# Shaping a minibinder against a SpoVG family protein

An aspartate on an exposed strand of the target, a SpoVG family protein from Bacillota, places a negative charge among the aromatic side chains of the binding site. A 64-residue minibinder meets this surface mainly through its three strands.

Target sequence: MEITDIRMNLLDNAGGVKAIGSFSLDNSFAVRGMRVMEDKKGRNFVAFPSRERANGDYEDIAFPLSKEFYHQITDAFMKEFHRKQEEMASQEQDKFQDQGQKPTEDVPKPHRGRGR

Starting binder sequence: QLSFEEKRKEIYSLVRELRERYGRNIRISMSRIGEDFFRVLFKDDGYYFFFLDFDEAMEYLKSL

Predicted structure:
Amino acid sequence: MEITDIRMNLLDNAGGVKAIGSFSLDNSFAVRGMRVMEDKKGRNFVAFPSRERANGDYEDIAFPLSKEFYHQITDAFMKEFHRKQEEMASQEQDKFQDQGQKPTEDVPKPHRGRGR
Amino acid sequence: QLSFEEKRKEIYSLVRELRERYGRNIRISMSRIGEDFFRVLFKDDGYYFFFLDFDEAMEYLKSL
């Protein structure tokens, strides 16, 4: 059984949930409601889809039934999470460094520039 | 030693006692992943605590 089509959206720092996402099994069965969360020590971990019980506790509604498959899923999700974080950080840096061209010179302050 | 259901009953009993007797804002999610492999997630006063081992999860609860 193969993990396919991992999808993920990063979240702003709210409540210890860092991302939400989904994956498919053999391109044939979708699992939504996956999360990447942060513990008190700042370590990230993967949480499986769950629902709130009447007493306020939670119940996982989709999860692996073997240790090997558990690690296969969580490792794949964490890899994608880190990839997306690196992509986001690179985009922020590129935004500041790669100012692009300016149609007409806008001298101020900023700076100068480049190029043209 | 203890079965998964006995472990589950014990850990839920402690969580309930912490909430009802001590007013602690703690919630739990617990799943059996394999025969002797499971995960426990606590949300305790807004912080998450994650365990893959029953004894470690119990030690956490007993330390509160």
């Amino acid at each position: 059984m193969e993990i396919t089509d991992i999808r993920m959206n990063l979240l702003d720092n709210a409540g210890g949930v860092k991302a939400i996402g989904s994956f498919s099994l053999d391109n044939s069965f979708a699992v939504r409601g996956m999360r990447v969360m942060e513990d008190k020590k700042g370590r990230n971990f993967v949480a499986f889809p769950s629902r709130e019980r009447a007493n306020g506790d939670y119940e996982d509604i989709a999860f692996p039934l073997s240790k090997e498959f558990y690690h296969q899923i969580t490792d794949a999700f964490m890899k994608e999470f880190h990839r997306k974080q690196e992509e986001m950080a690179s985009q922020e840096q590129d935004k500041f460094q790669d100012q692009g061209q300016k149609p007409t010179e806008d001298v101020p302050k900023p700076h100068r520039g480049r190029g043209r | 030693q203890l079965s998964f259901e006995e472990k589950r009953k014990e850990i839920y009993s402690l969580v309930r006692e912490l909430r009802e007797r001590y007013g602690r804002n703690i919630r739990i999610s617990m799943s059996r992943i394999g025969e002797d492999f499971f995960r426990v997630l606590f949300k305790d006063d807004g912080y998450y605590f994650f365990f893959l081992d029953f004894d470690e999860a119990m030690e956490y609860l007993k330390s509160l």

The structures described here are predictions, and each change in binding is a computational model's assessment of them, with nothing measured. Every candidate is made from the best design so far, called the reference, and compared with it. All mutations are in the binder.

At the start, the binder's first strand pairs with the target's backbone at Tyr58 and runs past that aspartate, Asp60. Its second strand reaches the target helix bearing Lys67 and Tyr70, and its third lies against target Met37, Lys40 and Phe45.

## The first strand and its surroundings

The first candidate carries S29K, and the modelled interaction becomes much stronger. Binder Ser29, on the first strand, rests against target Tyr58 and hydrogen-bonds to Asp60. Lysine stretches along target Tyr58, Glu59 and Asp60 and forms a salt bridge with the aspartate. A long, flexible chain with a positive tip probably suits this acidic stretch. This candidate becomes the reference.

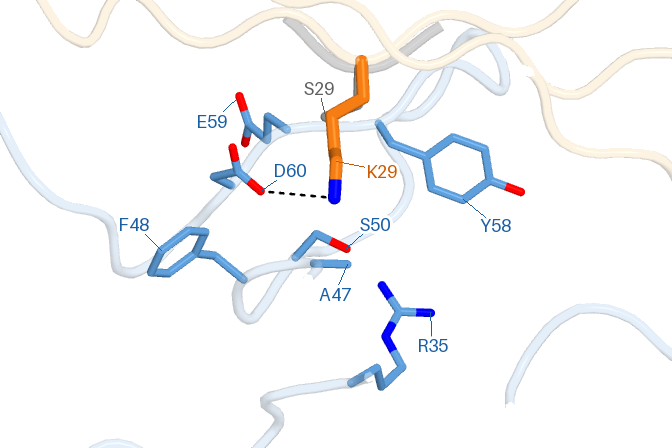
S29K, with the old side chain in gray, the new one in orange and target residues, including Tyr58, Glu59 and Asp60, in blue. The close-ups each come from a single predicted structure, whose polar contacts are dashed; a bond that most other predictions lack is treated as absent in the text.

Next, G34E on the first strand joins Y47E and F49S on the third, and together they strengthen the modelled interaction. Binder Gly34 has no steady contact, whereas glutamate lies against target Ser66 and hydrogen-bonds to the backbone of Lys67. That is the start of a helix, where free backbone NH groups often welcome a carboxylate. Binder Glu47 still touches target Lys40, while the small serine at 49 only grazes it. The new hydrogen bond may help, but no mutation is isolated here. All three are carried forward.

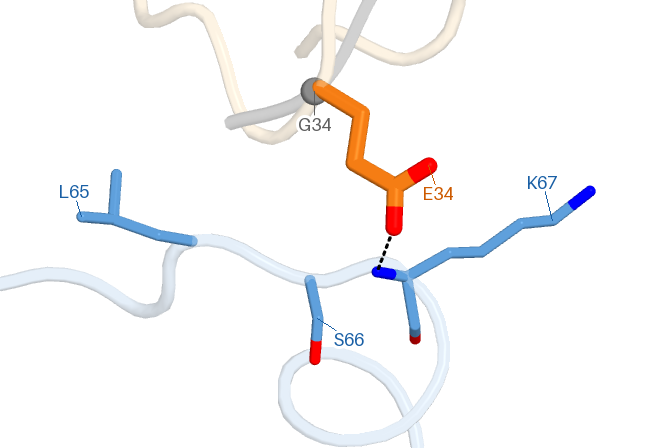
G34E beside target Leu65, Ser66 and Lys67.

With K29H, the modelled interaction is much weaker. Histidine still lies along target Tyr58, Glu59 and Asp60, and hydrogen-bonds to both the side chain and backbone of Asp60. However, the salt bridge and a contact with target Ser50 disappear. Hydrogen bonds from a mostly neutral ring appear to be a poor substitute for lysine's charge and reach, and binder Lys29 stays.

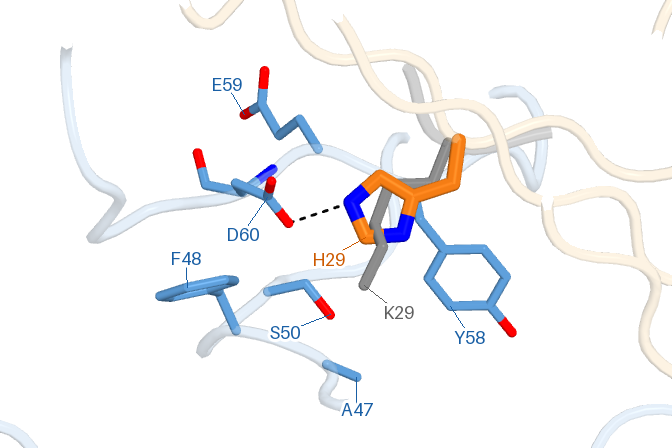
K29H near target Ser50, Tyr58, Glu59 and Asp60.

R19N, in the binder's first helix, sharply weakens the modelled interaction. Arginine forms a salt bridge with target Asp57, while the shorter, neutral asparagine finds no lasting partner. Binder Lys29 also loses contact with target Ser50. The salt bridge seems to be an important support for the neighbouring strand pairing, and the reference keeps it.

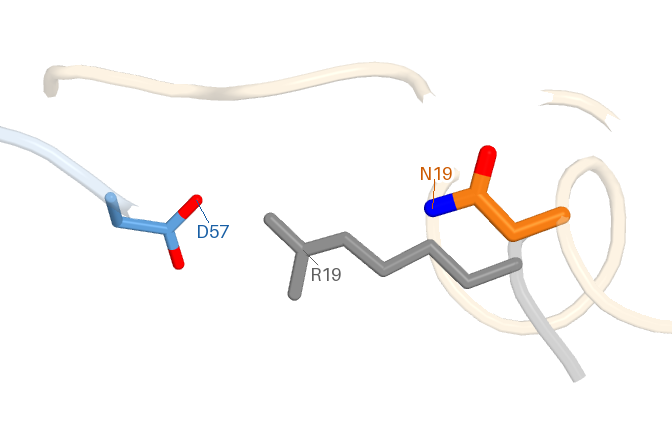
R19N with target Asp57.

Combining I28H and K29H on the first strand with F37W on the second leaves the modelled interaction far weaker. In the reference, binder Ile28 makes backbone hydrogen bonds with target Asp57 and Tyr58, binder Lys29 pairs with target Asp60, and binder Phe37 leans on target Lys67 and Tyr70. The candidate cannot be placed reliably, so its contacts are unknown. K29H is costly alone, but the share of the other mutations is unclear. None is kept.

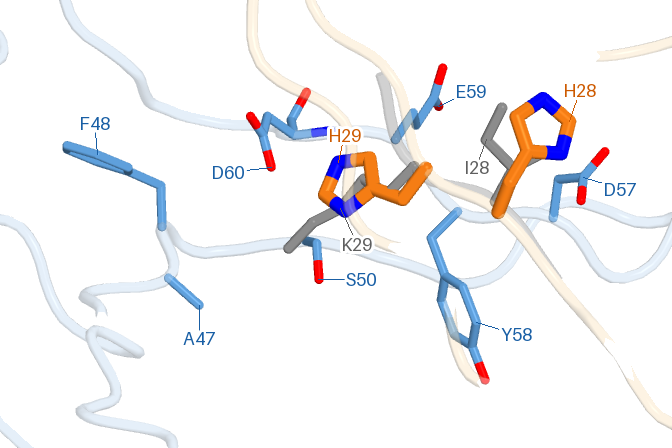
K29H and I28H alongside target Asp57, Tyr58, Glu59 and Asp60.

## The amino terminus and the third strand

Q1G leaves the modelled interaction essentially unchanged. Neither glutamine nor glycine at the tip of the binder makes a steady contact with the target, which probably explains the indifference. The reference retains Gln1.

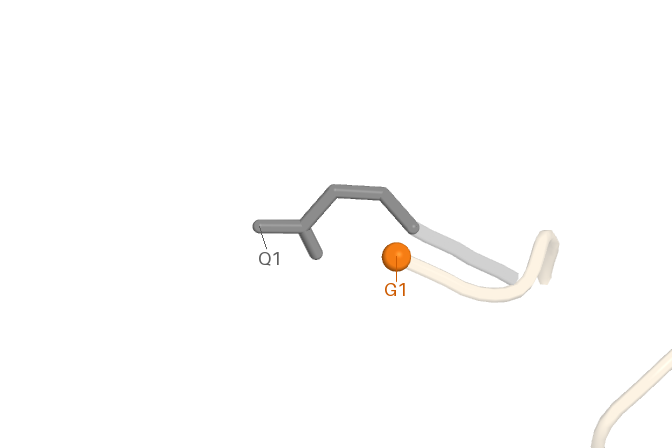
Q1G, with no target residue close enough to be drawn.

On the third strand, Y48Q makes the modelled interaction weaker. Like tyrosine, glutamine touches target Met37 and Phe45 and pairs its backbone with that of Lys40. Elsewhere, binder Glu47 gains a salt bridge to target Lys40, and binder Lys29 parts from target Ser50. The contacts do not clearly explain the loss, though an aromatic ring plausibly covers these nonpolar neighbours better than an amide. Binder Tyr48 remains.

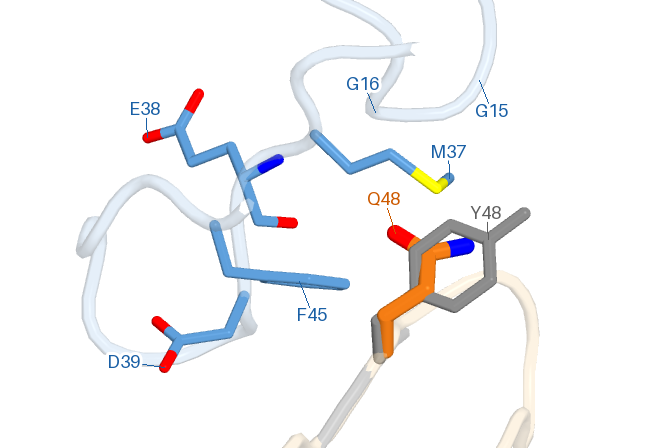
Y48Q among target Met37, Glu38, Asp39 and Phe45.

## The target's helix and the adjoining surface

The next candidate brings together E34R, F37M and, in the binder's second helix, Y60F. Its modelled interaction is much weaker. The mutations remove the glutamate that bonds to target Lys67, replace the ring lying against target Tyr70, and alter a tyrosine that only brushes target Lys40. No dependable bound arrangement emerges, so the loss cannot be traced to any one of them. The reference stands.

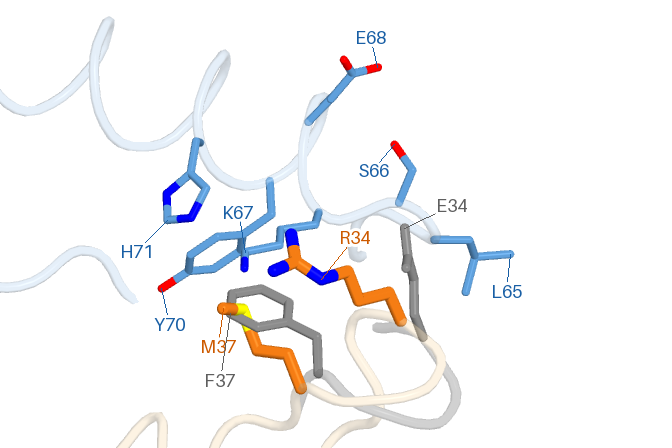
E34R and F37M, laid onto the reference's pose, near target Ser66, Lys67, Glu68 and Tyr70.

R32L, I33V and F37L together weaken the modelled interaction greatly. Binder position 32 is marginal to the interface before and after. Valine at 33 keeps isoleucine's contacts with target Leu65, Ser66 and Tyr70, and leucine at 37 still meets target Lys67 and Tyr70. Yet binder Glu34 loses its hydrogen bond, and binder Arg27 and Arg39 lose touch with target Gly56 and Phe48, respectively. Smaller side chains may seat the sheet differently, and the candidate is set aside.

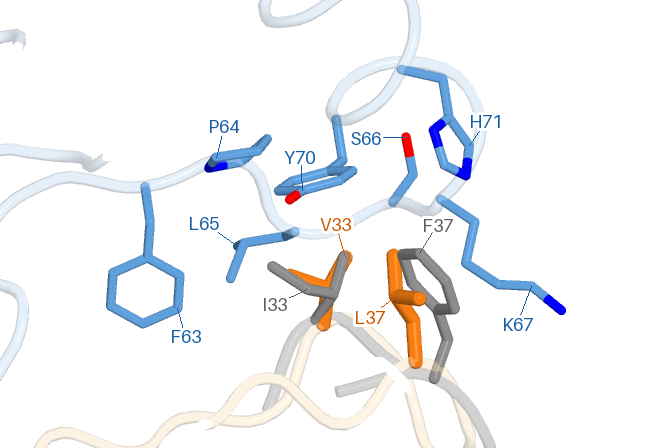
I33V and F37L facing target Leu65, Ser66, Lys67 and Tyr70.

Adding a hydroxyl through F37Y gives a weaker modelled interaction. Tyrosine preserves the contacts with target Lys67 and Tyr70 and adds a hydrogen bond to target His71, so the contacts alone do not account for the result. One possibility is that taking the hydroxyl out of water costs more than the bond repays. Binder Phe37 is retained.

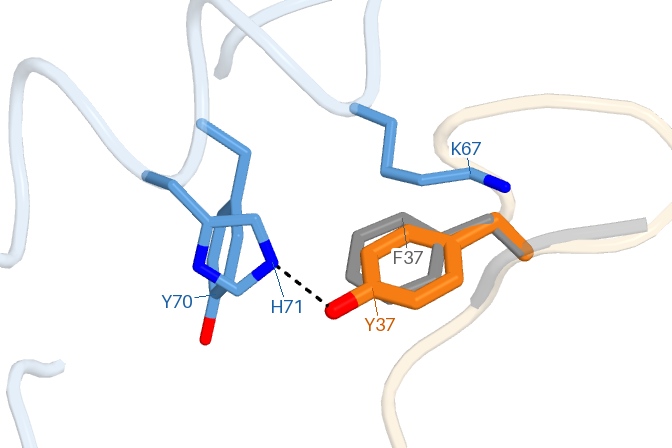
F37Y against target Lys67, Tyr70 and His71.

When the second strand receives R39W, the modelled interaction gets much weaker. Arginine hydrogen-bonds to the backbone of target Val46 and lies against Phe48 and Tyr70. Tryptophan touches target Asp60 and Tyr70 but makes no hydrogen bond. Further away, binder Arg19 and Ile28 lose their bonds to target Asp57, suggesting that the bulky ring displaces the binder. The mutation is dropped.

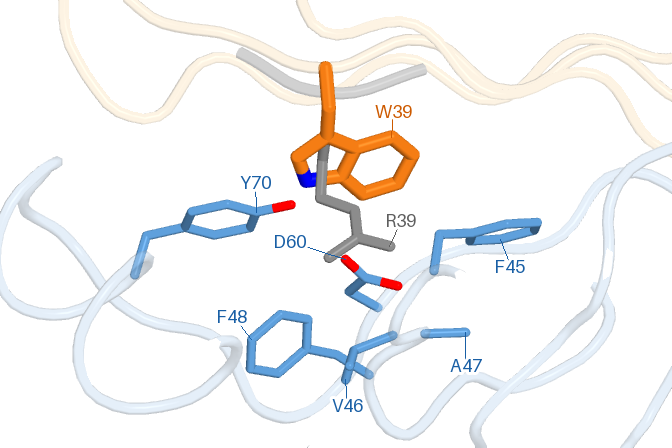
R39W amid target Val46, Phe48, Asp60 and Tyr70.

S31R, on the first strand, weakens the modelled interaction. Serine's hydrogen bond to target Asp60 gives way to contact with target Phe63, and the arginine forms no salt bridge. Its length and unpaired charge may fit poorly beside that ring. A nearby acid evidently does not guarantee a partner for an added positive charge, and the reference is unchanged.

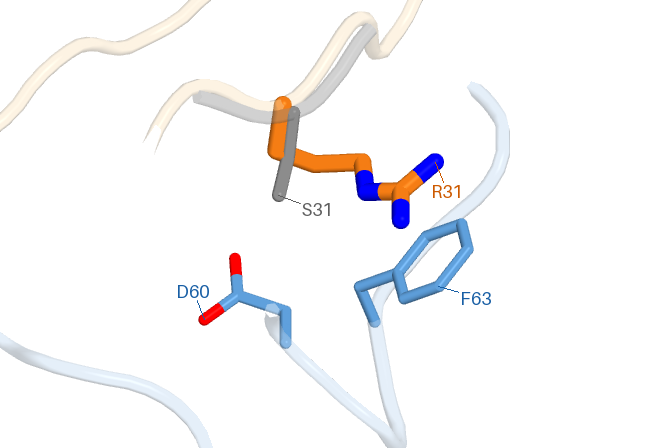
S31R with target Asp60 and Phe63.

The E34V candidate has a far weaker modelled interaction. Valine only skims target Leu65 and Ser66, and its side chain cannot reproduce glutamate's hydrogen bond to the backbone of target Lys67. This single mutation supports the idea that the start of the helix prefers a hydrogen-bond acceptor with enough reach, although valine's branched shape may add its own penalty. Binder Glu34 stays.

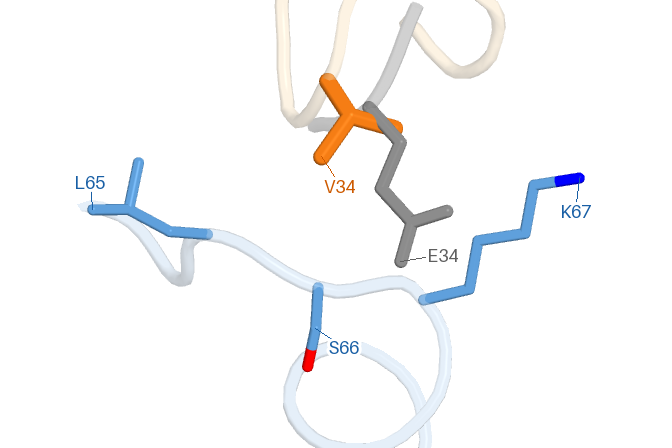
E34V next to target Leu65, Ser66 and Lys67.

## Across the face of the binder's sheet

F37Y and R39Y on the second strand, with F50H on the third, make the modelled interaction much weaker. Binder Tyr37 hydrogen-bonds to target His71 but leaves target Tyr70. Binder Tyr39 trades arginine's bond to target Val46 for one to Asp60, while histidine at 50 touches target Phe45 as phenylalanine does. F37Y is unfavorable alone, and a more polar ring at 50 may add to the cost, but the effects are not separated. The set is discarded.

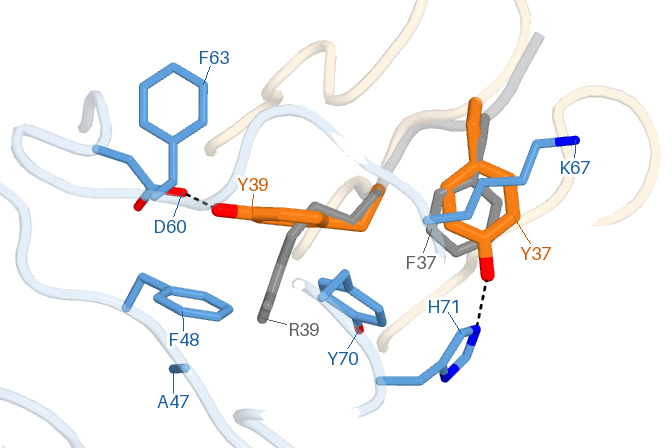
R39Y and F37Y with target Phe48, Asp60, Lys67, Tyr70 and His71.

With R19E, R27L and L41R, the modelled interaction weakens. Glutamate at 19 loses the salt bridge to target Asp57, leucine at 27 on the first strand loses contact with target Gly56, and arginine at 41 on the second scarcely reaches target Phe45, where leucine sits in the reference. Binder Ile28 also loses its backbone bonds to target Asp57 and Tyr58, as though this edge were peeling away. None of the three is adopted.

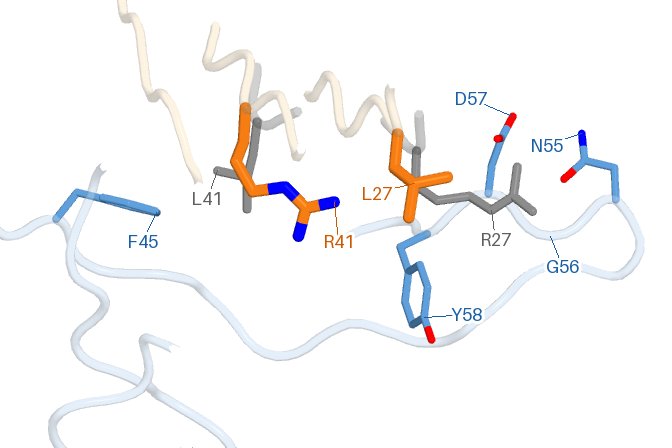
R27L and L41R near target Phe45, Gly56, Asp57 and Tyr58.

On its own, F37L yields a weaker modelled interaction. Leucine still meets target Lys67 and Tyr70, and binder Asp36 gains a salt bridge to that lysine, but binder Lys29 and Arg39 separate from target Ser50 and Phe48, respectively. Since tyrosine also falls short, this position seems to prefer a flat, wholly nonpolar ring. Phenylalanine stays.

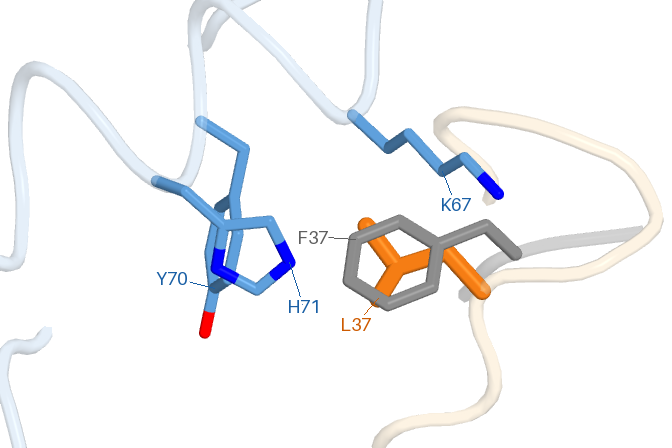
F37L beside target Lys67, Tyr70 and His71.

Three consecutive first-strand mutations, R32Y, I33N and E34S, leave the modelled interaction much weaker. Binder positions 32 and 34 now have no steady contact, and asparagine at 33 merely grazes target Pro64, whereas isoleucine covers target Leu65, Ser66 and Tyr70. Binder Asp36 gains a backbone hydrogen bond to target Lys67, apparently too little to replace the nonpolar contact and the glutamate's bond. The reference holds.

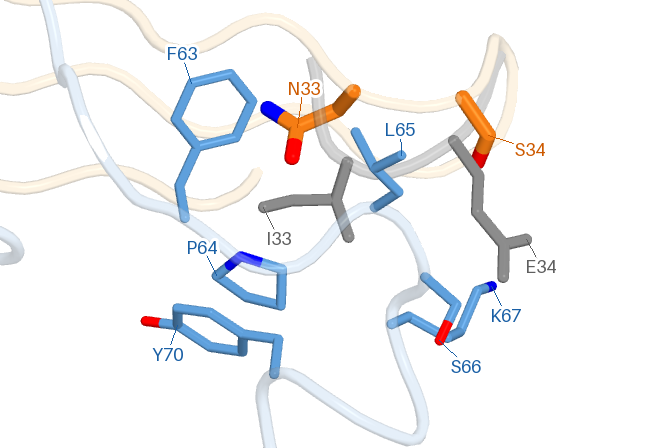
I33N and E34S along target Pro64, Leu65, Ser66 and Lys67.

Combining S31Q, R39Y and L41T makes the modelled interaction stronger. Glutamine at 31 gives up serine's hydrogen bond to target Asp60 and settles against target Phe63. Tyrosine at 39 loses the bond to target Val46 but forms one to Asp60, while staying against target Phe48 and Tyr70. Threonine at 41 maintains contact with target Phe45. Tyrosine may take over serine's role at the aspartate while offering a ring to its aromatic neighbours. However, R39Y also appears in a much weaker modelled complex, so the credit belongs to the combination, which becomes the reference.

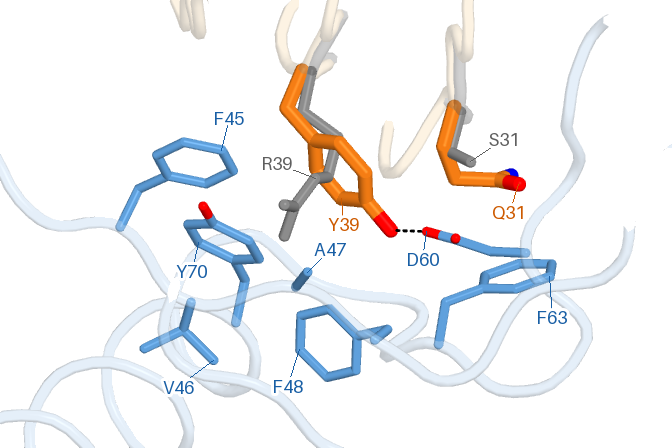
R39Y and S31Q among target Phe48, Asp60, Phe63 and Tyr70.

## The whole interface

This last reference is the best design overall, with a modelled interaction far stronger than the starting binder's. It carries S29K, S31Q, G34E, R39Y, L41T, Y47E and F49S.

Final binder sequence: QLSFEEKRKEIYSLVRELRERYGRNIRIKMQRIEEDFFYVTFKDDGEYSFFLDFDEAMEYLKSL

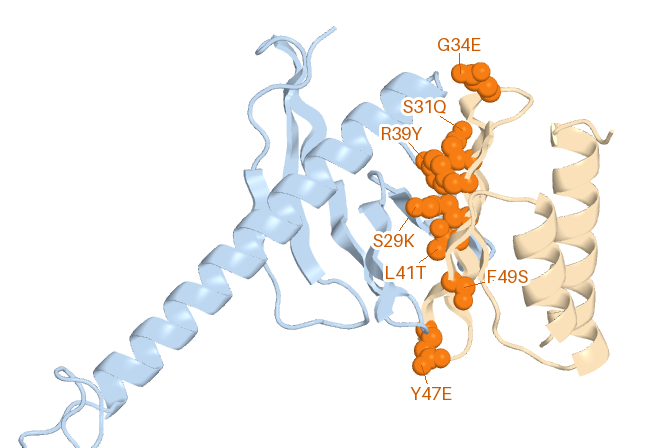
The whole final complex, with the target in pale blue, the binder in pale orange and the side chains that differ from the start as orange spheres.

Along the target's acidic strand, the predictions favor long, positive binder side chains: lysine at 29 for target Asp60 and arginine at 19 for target Asp57, alongside backbone pairing through binder Ile28. Near the target's helix, they favor glutamate at binder position 34 to accept a backbone hydrogen bond and phenylalanine at 37 to lie against target Lys67 and Tyr70. Nonpolar isoleucine appears suitable at binder position 33, though it is only varied in combinations.

Across the binder's sheet, the predictions favor Tyr39 in the company of Gln31 and Thr41, and an aromatic Tyr48 over target Met37 and Phe45. Binder Phe50 also covers target Phe45, with less direct evidence for its importance. The predictions argue against removing the positive charge at binder positions 19 or 29, and against arginine at 31, valine at 34, leucine or tyrosine at 37, tryptophan at 39 and glutamine at 48.